# Refining a nanobody against a halobacterial DUF5615 protein

The target is a DUF5615 domain-containing protein from Halobacteria. The nanobody meets it along a helix and the neighboring loops, where hydrophobic side chains lie among acidic ones.

Target sequence: MRVLADEHIPPAYVSALRGEGHDIVTVGDEIALGAEDTTLLAYARETDRVILSEDTDFRGADPERKVGDHPGVLACDTAATPGEIATAVRRIEAFADGLMGTVFFVPGNWL

Starting nanobody: QVQLVESGGGLVQPGRSLRLSCAASGYAVGDYTMAWYRQAPGKQRELVASINFRGSPDYADSVKGRFTISRDNGKNTVYLQMNSLKPEDTAVYYCNVRHGRYWGQGTQVTVSS

Predicted starting complex, target first:
Amino acid sequence: MRVLADEHIPPAYVSALRGEGHDIVTVGDEIALGAEDTTLLAYARETDRVILSEDTDFRGADPERKVGDHPGVLACDTAATPGEIATAVRRIEAFADGLMGTVFFVPGNWL
Amino acid sequence: QVQLVESGGGLVQPGRSLRLSCAASGYAVGDYTMAWYRQAPGKQRELVASINFRGSPDYADSVKGRFTISRDNGKNTVYLQMNSLKPEDTAVYYCNVRHGRYWGQGTQVTVSS
């Protein structure tokens, strides 16, 4: 899976996902830290990346866009272990019926 | 909606210079690593130069010392100054966010006697 991780995602989550072969770009590598949600959404669309964030609804972005105007959002629970995050993402990639415009809670019901 | 428009290409003799422009709308170029790519006929698109959001440039070995990437955040525009042009620089030049997967028309650069 191709992913854009926001700056609040624990490094251990990024490492666990990369260890499973996911292509992760982090904010701070290609995008300025503290960038607005609209900047992240634009980059995600231009690069075909699903957004990994603890922000469940991207309230800093246009709220009417959060449902359909993004390649997908993985809204993660940072109380989960890196292994639980990696398992949930693997199962979403394998079994979800597309990610476009959808918010997935991670780990949610995917364990 | 994001749009990037490349311009400034042309037909020039070897050893001459061109300045390419990339005008952006829909996002601020200063928030991203911006890049110039090129594609010659029958070849894969290759990275030529990048400028990160901190203003630090990087270059492909084949253009280092001859090409300079810059940006003007006030004009929301990225530039590629191409000096000492060679026939092997002949390509369509594209501007994008680094790792972007959607491409505009580009601008043709042809270096020929």
């Amino acid at each position: 899976m191709r992913v854009l991780a926001d700056e609040h995602i624990p490094p251990a989550y990024v490492s666990a996902l990369r260890g499973e072969g996911h292509d992760i770009v982090t904010v701070g590598d290609e995008i300025a830290l503290g960038a607005e949600d609209t900047t992240l959404l634009a980059y995600a669309r231009e690069t075909d990346r699903v957004i990994l964030s603890e922000d469940t609804d991207f309230r800093g972005a246009d709220p009417e866009r959060k449902v359909g105007d993004h390649p997908g959002v993985l809204a993660c629970d940072t109380a989960a272990t890196p292994g639980e995050i990696a398992t949930a993402v693997r199962r979403i990639e394998a079994f979800a019926d597309g990610l476009m415009g959808t918010v997935f809670f991670v780990p949610g019901n995917w364990l | 909606q994001v749009q990037l428009v490349e311009s400034g290409g042309g037909l020039v003799q070897p050893g001459r210079s061109l300045r390419l422009s990339c005008a952006a709308s829909g996002y601020a170029v200063g928030d991203y690593t911006m890049a110039w790519y090129r594609q010659a006929p029958g070849k894969q698109r290759e990275l030529v130069a990048s400028i990160n959001f901190r203003g630090s440039p990087d270059y492909a070995d084949s253009v280092k010392g001859r090409f300079t990437i810059s940006r003007d955040n006030g004009k929301n525009t990225v530039y590629l100054q191409m000096n000492s042009l060679k026939p092997e620089d002949t390509a369509v030049y594209y501007c994008n966010v680094r790792h972007g997967r959607y491409w505009g028309q580009g601008t043709q650069v042809t270096v020929s006697s």

Residues are numbered sequentially along each chain, without an antibody numbering scheme. However plausible, all structures and binding effects here are computed, not measured.

At the start, the binder's CDR1 and CDR2 cover the target's Gly28–Ala32 loop, and CDR1 also reaches Thr39 and Tyr43 on the helix. CDR3 spans the target from Glu30 to Glu46, Thr47 and Asp48. Each round mutates the working design, meaning the best so far, and is judged against it.

## Round 1

According to the prediction, Tyr27→Trp/Phe53→Arg/Arg101→Asn makes the binder far worse at holding the target.

In the starting binder, Tyr27 of CDR1 grazes target Ala42, Phe53 of CDR2 rests on the Gly28–Ala32 loop, and Arg101 of CDR3 lies against target Arg2, Thr47 and Asp48. Losing the ring at 53 may cost packing, but the variant cannot be placed reliably, and no single mutation can be blamed. The starting design stays.

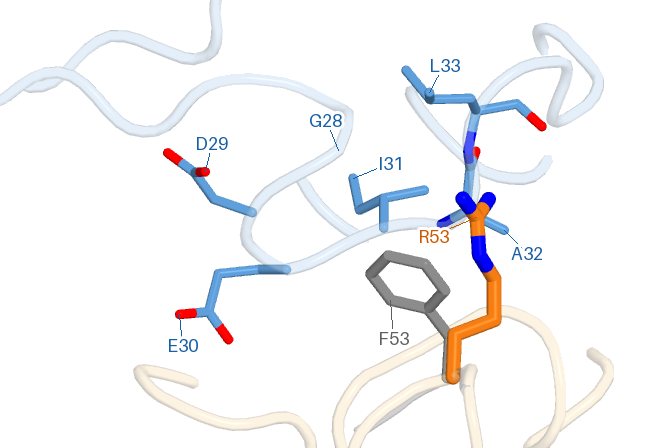
Phe53→Arg overlaid on the earlier pose near target Gly28–Leu33, with the old side chain gray, the new one orange and target residues blue. Here and below, any dashes link polar atoms that lie close in one sampled model; only those that persist from model to model count as bonds in the text.

## Round 2

If Thr33→Asn/Gly100→Asp/Tyr102→Asn is applied, binding is expected to drop sharply.

Binder Thr33 in CDR1 normally hydrogen-bonds to target Glu30, and Tyr102 in CDR3 to target Asp48. Binder Gly100 sits near target Glu46, where an aspartate might be repelled. With no dependable model of the complex, this remains conjecture. The mutations are dropped.

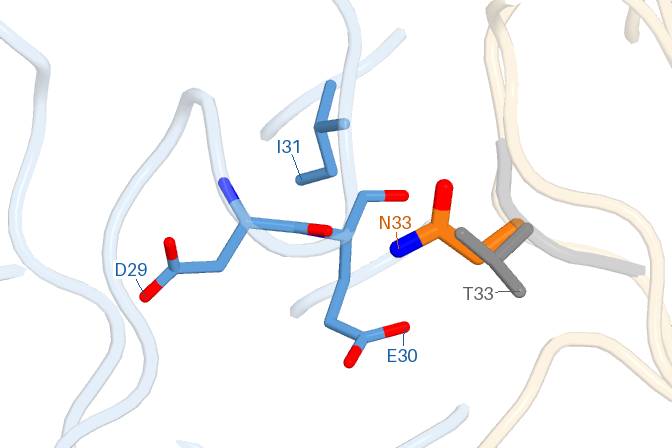
Thr33→Asn superimposed on the earlier pose, beside target Asp29, Glu30 and Ile31.

## Round 3

In the presence of Asp31→Tyr/Phe53→Tyr/Arg101→Met, modelled binding appears enhanced.

In CDR1, binder Tyr31 gives up the aspartate's hydrogen bond to target Thr39 but still leans on it and keeps the backbone bond to Ala32. Binder Tyr53 adds a hydrogen bond to the backbone of target Gly28. Binder Met101 preserves the backbone bond to target Glu46 and the packing against Thr47 and Asp48, while removing a positive charge beside Arg2.

Both the new bond and the relief of repulsion could help. All three mutations enter the working design.

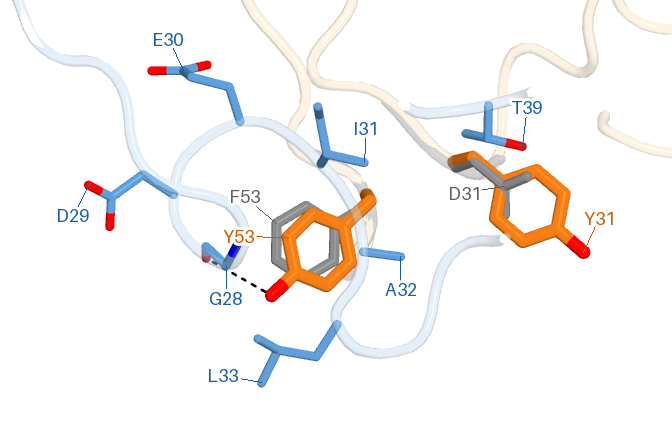
Phe53→Tyr and Asp31→Tyr with target Gly28–Leu33 and Thr39.

## Round 4

The variant Tyr27→Phe/Tyr31→Leu/Tyr53→Asn shows a large predicted loss of affinity.

Three binder tyrosines go at once: Tyr27 brushes target Glu46, Tyr31 lies on Thr39, and Tyr53 covers Gly28, Ile31 and Ala32. A small, polar asparagine may cover that patch poorly, though no trustworthy pose emerges to confirm it. The working design is unchanged.

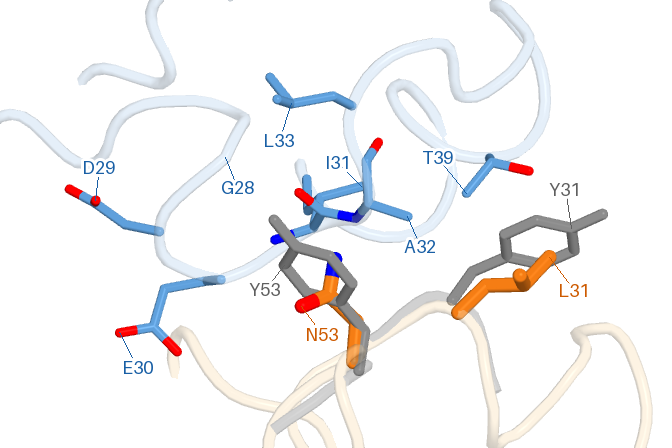
Tyr53→Asn and Tyr31→Leu laid over the earlier pose, with target Gly28–Leu33 and Thr39.

## Round 5

According to the prediction, Tyr32→Leu/Thr33→Ser/Tyr53→Ile leaves the binder about as good at holding the target.

In CDR1, binder Leu32 loses the tyrosine's hydrogen bond to the target Thr39 backbone but adds Ile31 to its contacts with Thr39 and Tyr43. Binder Ser33 retains the bonds to target Glu30, while Ile53 spreads along the target loop without bonding to Gly28.

Elsewhere, the backbone of binder Ala28 gains a bond to target Thr39, and that of binder Arg98 loses one to target Tyr43. Gains and losses seem to cancel, and the variant is not adopted.

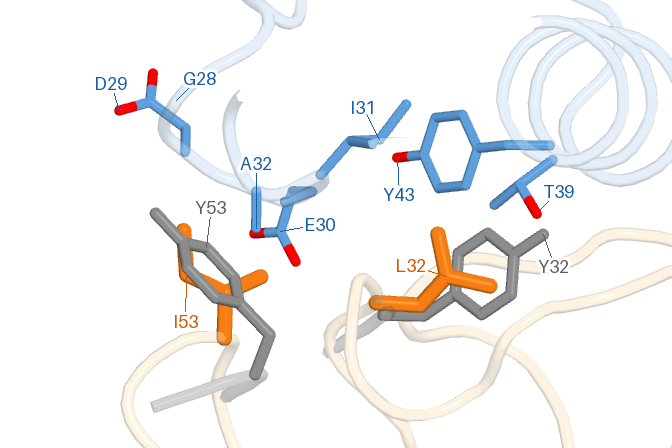
Tyr53→Ile and Tyr32→Leu with target Gly28–Ala32, Thr39 and Tyr43.

## Round 6

If Tyr32→Lys/Tyr53→Gln/Tyr102→His is applied, binding is predicted to fall steeply.

Binder Tyr32 sits against target Thr39 and Tyr43, Tyr53 against Ile31 and Ala32, and Tyr102 against Glu46. All the replacements are more polar, and partly burying a lysine at 32 could be especially costly. The variant has no convincing placement and is set aside.

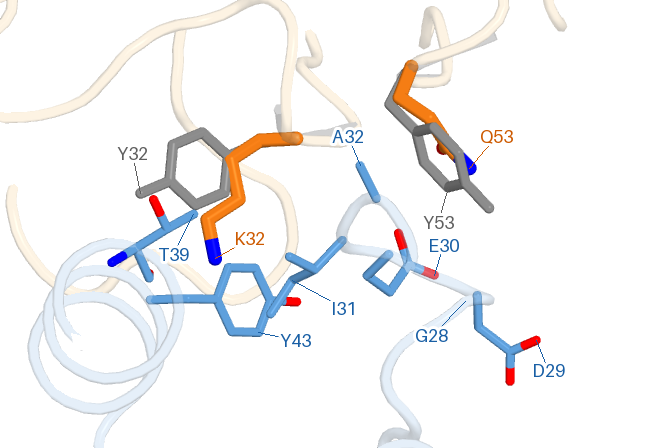
Tyr53→Gln and Tyr32→Lys mapped onto the earlier pose, near target Gly28–Ala32, Thr39 and Tyr43.

## Round 7

With Tyr32→Leu/Ser56→Asp/His99→Thr present, computed binding appears stronger.

Binder Leu32 again nestles among target Ile31, Thr39 and Tyr43. In CDR3, His99 had bonded to target Glu30, whereas Thr99 hydrogen-bonds to target Arg49 and, through its backbone, Arg2. Binder Asp56 in CDR2 makes no lasting contact.

Binder Tyr27 now settles on target Thr39 and Ala42, and binder Ala28 bonds to Thr39, while binder Thr33 and Arg98 lose backbone bonds. Since Leu32 also appeared in the neutral fifth round, Thr99 is a tempting explanation, but it is not tested alone. All three mutations are carried forward.

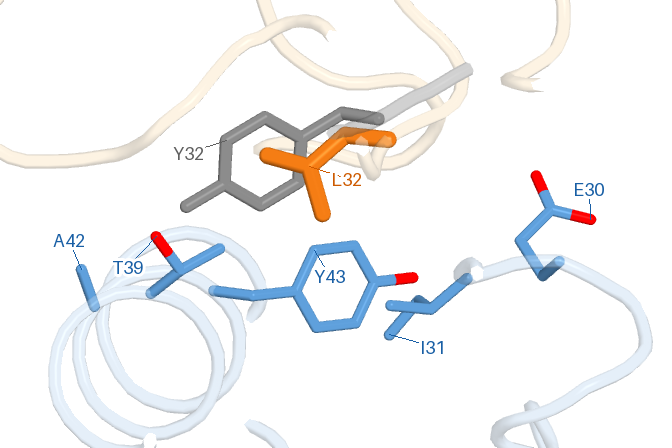
Tyr32→Leu among target Ile31, Thr39 and Tyr43.

## Round 8

The variant Arg98→Glu brings a large loss in predicted affinity.

In the working design, Arg98 of CDR3 forms a salt bridge with target Glu30. Glutamate reverses the charge next to that acid, so repulsion is a reasonable inference, although the complex cannot be modelled with confidence. Arginine stays.

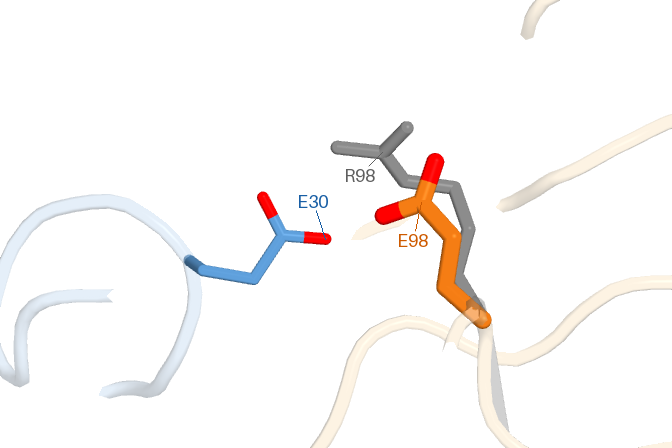
Arg98→Glu overlaid on the earlier pose beside target Glu30.

## Round 9

According to the prediction, Tyr27→Leu/Thr33→Lys/Thr99→Tyr greatly weakens the binder's hold.

The mutations remove binder Tyr27's ring from target Thr39 and Ala42 and enlarge both threonines, one bonded to target Glu30 and the other to Arg2 and Arg49. Lysine might seem a good partner for Glu30, but crowding could outweigh the attraction. No reliable pose settles the matter, and nothing is kept.

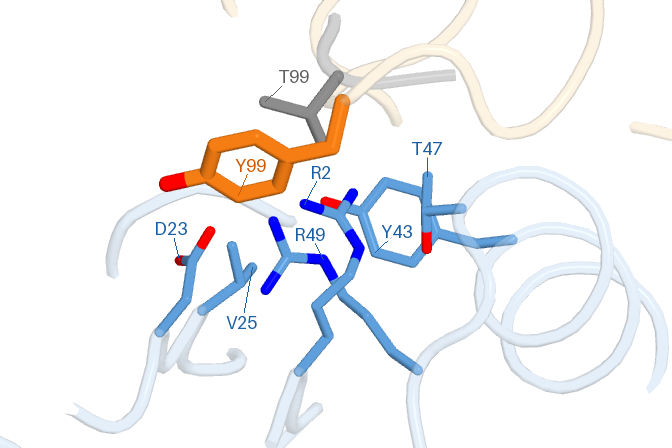
Thr99→Tyr set on the earlier pose, with target Arg2, Tyr43, Thr47 and Arg49.

## Round 10

If Tyr31→Glu/Arg54→Lys/Val97→Tyr is applied, predicted binding goes far down.

Binder Tyr31 by now lies across target Ala32, Gly34 and Ala35. Arg54 of CDR2 only skims target Asp29, and Val97 of CDR3 touches target Tyr43. Extra negative charge near an acidic surface, or extra bulk at 97, might be responsible, but the variant's placement is uncertain. The working design stands.

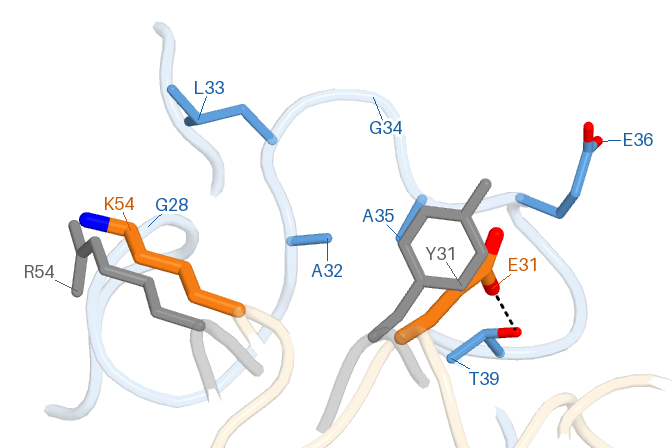
Tyr31→Glu and Arg54→Lys with target Gly28, Ala32–Glu36 and Thr39.

## Round 11

In the presence of Ala28→Thr/Leu32→Ile/Thr99→His, modelled binding appears greatly diminished.

Binder Thr28 keeps the backbone bond to target Thr39. Binder Ile32 reaches only target Ile31, losing Thr39 and Tyr43, perhaps because it branches closer to the backbone than leucine. Binder His99 trades the bonds to target Arg2 and Arg49 for contact with Glu30, and the salt bridge from binder Arg98 disappears. The changes at 32 and 99 are both plausible causes, and the variant is discarded.

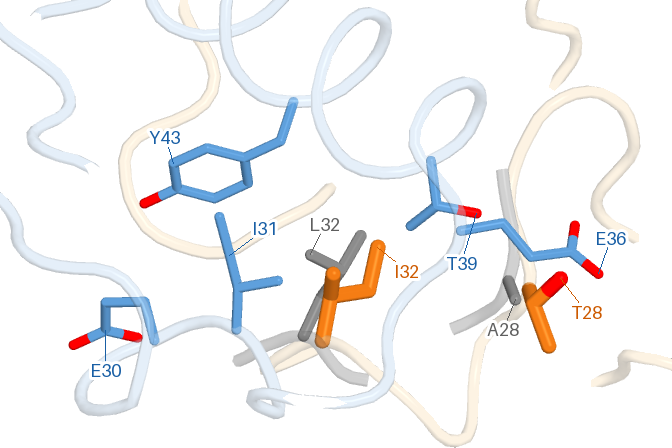
Leu32→Ile and Ala28→Thr with target Ile31, Glu36, Thr39 and Tyr43.

## Round 12

The variant Arg98→Gln gives a large predicted affinity loss.

Neutral glutamine cannot form the salt bridge to target Glu30, and no dependable pose is found. Repulsion alone therefore seems insufficient to explain the eighth round: arginine probably contributes something through its charge or shape. It is retained.

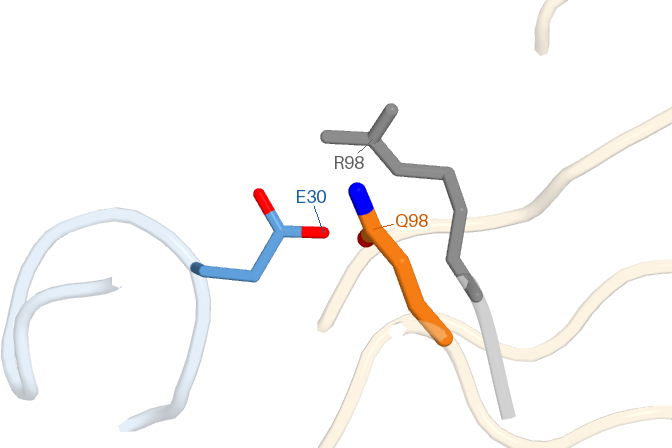
Arg98→Gln superimposed on the earlier pose next to target Glu30.

## Round 13

According to the prediction, Arg98→Lys/Thr99→His/Met101→Arg makes the binder much poorer at holding the target.

Though positive, binder Lys98 does not bridge to target Glu30, and binder His99 loses the bonds to target Arg2 and Arg49. Binder Arg101 gains a salt bridge with target Asp48 but again places like charge beside Arg2. The new ion pair apparently cannot offset the rest, so none of these is kept.

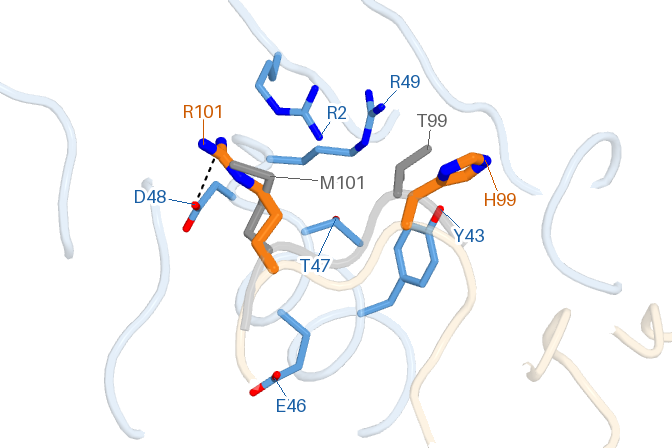
Met101→Arg and Thr99→His with target Arg2, Tyr43 and Glu46–Arg49.

## Round 14

If Tyr102→Phe is applied, binding is expected to go down.

Only a hydroxyl is removed. The binder's ring still lies on target Glu46, but its hydrogen bond and packing with Asp48 vanish. This clean comparison suggests that the hydroxyl helps anchor the end of CDR3, and tyrosine stays.

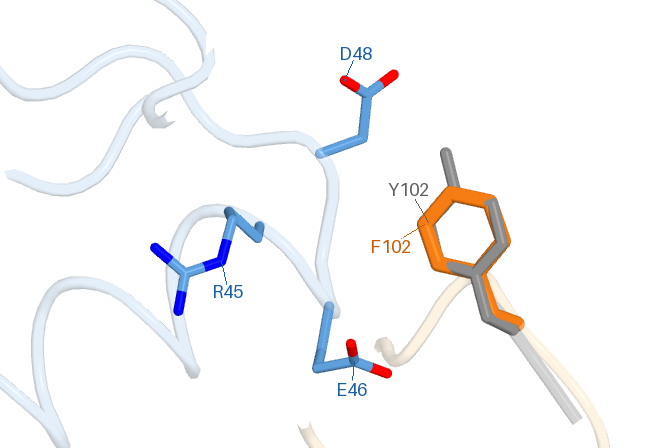
Tyr102→Phe beside target Arg45, Glu46 and Asp48.

## Round 15

With Gly26→Met/Leu32→Phe/Thr99→Ser present, computed binding appears reduced.

Binder Met26 in CDR1 hardly reaches the target, and Phe32 meets the same residues as leucine. Binder Ser99 keeps the backbone bond to target Arg2 but loses Arg49. Bonds from binder Ala28 to target Thr39 and from binder Thr33 to the target Glu30 backbone also go, possibly because added bulk shifts CDR1. The working design is kept.

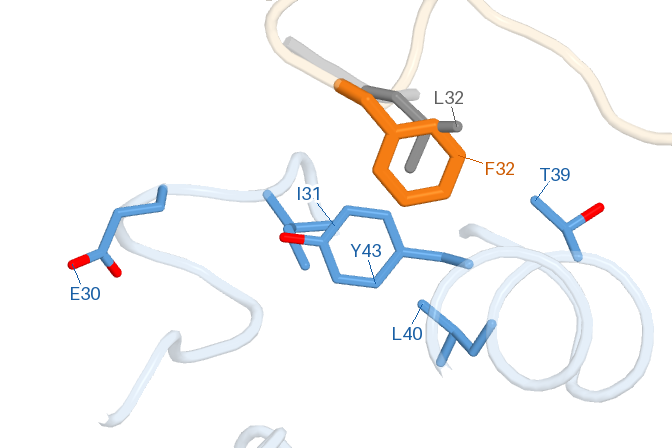
Leu32→Phe among target Ile31, Thr39, Leu40 and Tyr43.

## Round 16

The variant Thr33→Pro yields a predicted gain in affinity.

Binder Thr33 had hydrogen-bonded to the side chain and backbone of target Glu30, whereas proline merely brushes Glu30 and Ile31. Binder Tyr53 also loses its bond to target Gly28, and binder Arg98 its salt bridge. The contacts do not explain the gain, though proline may stiffen CDR1 in a suitable shape. The result also suggests that Arg98's value goes beyond that salt bridge. Proline is adopted.

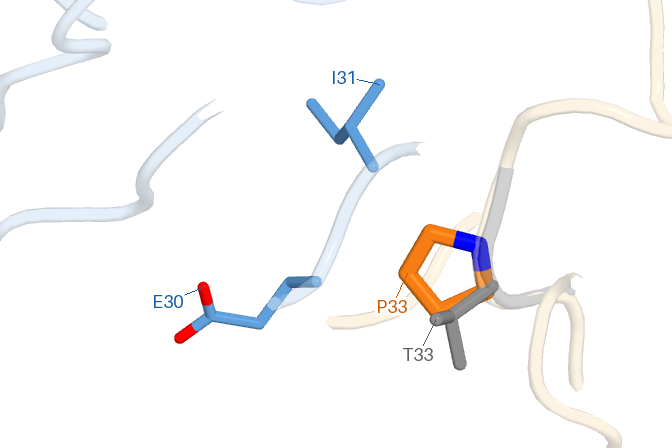
Thr33→Pro next to target Glu30 and Ile31.

## The resulting design

The best design overall carries Asp31→Tyr/Tyr32→Leu/Thr33→Pro/Phe53→Tyr/Ser56→Asp/His99→Thr/Arg101→Met, from rounds 3, 7 and 16. It is predicted to bind far better than the starting nanobody.

Final sequence: QVQLVESGGGLVQPGRSLRLSCAASGYAVGYLPMAWYRQAPGKQRELVASINYRGDPDYADSVKGRFTISRDNGKNTVYLQMNSLKPEDTAVYYCNVRTGMYWGQGTQVTVSS

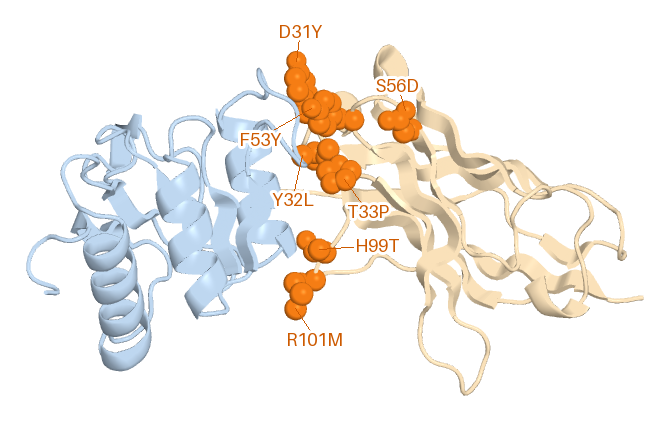
The whole final complex, with the target pale blue, the binder pale orange and side chains that differ from the start as orange spheres.

## What this target wants from a binder

Around target Ile31, Ala32, Thr39 and Tyr43, the predictions favor aromatic and aliphatic packing: binder tyrosines at 27, 31 and 53, leucine at 32 and valine at 97. Backbone hydrogen bonds from binder positions 28 and 31 secure this region, and proline is preferred to threonine at 33.

Toward the end of the target helix, they favor a small hydrogen-bonding threonine at binder position 99, facing target Arg2 and Arg49, and an uncharged methionine at 101, over target Thr47 and Asp48. They also favor arginine at binder position 98 and, at 102, a tyrosine that can bond to target Asp48. Only the preferences at 33, 98 and 102 rest on single mutations; the others are inferred from combinations.

The predictions argue against replacing binder Arg98 or removing the Tyr102 hydroxyl. More tentatively, they discourage charged or amide side chains at 31, 32 and 53, bulky rings at 97 and 99, and positive charge beside target Arg2. Although the site is rich in acids, a close fit appears to matter more than additional ion pairs.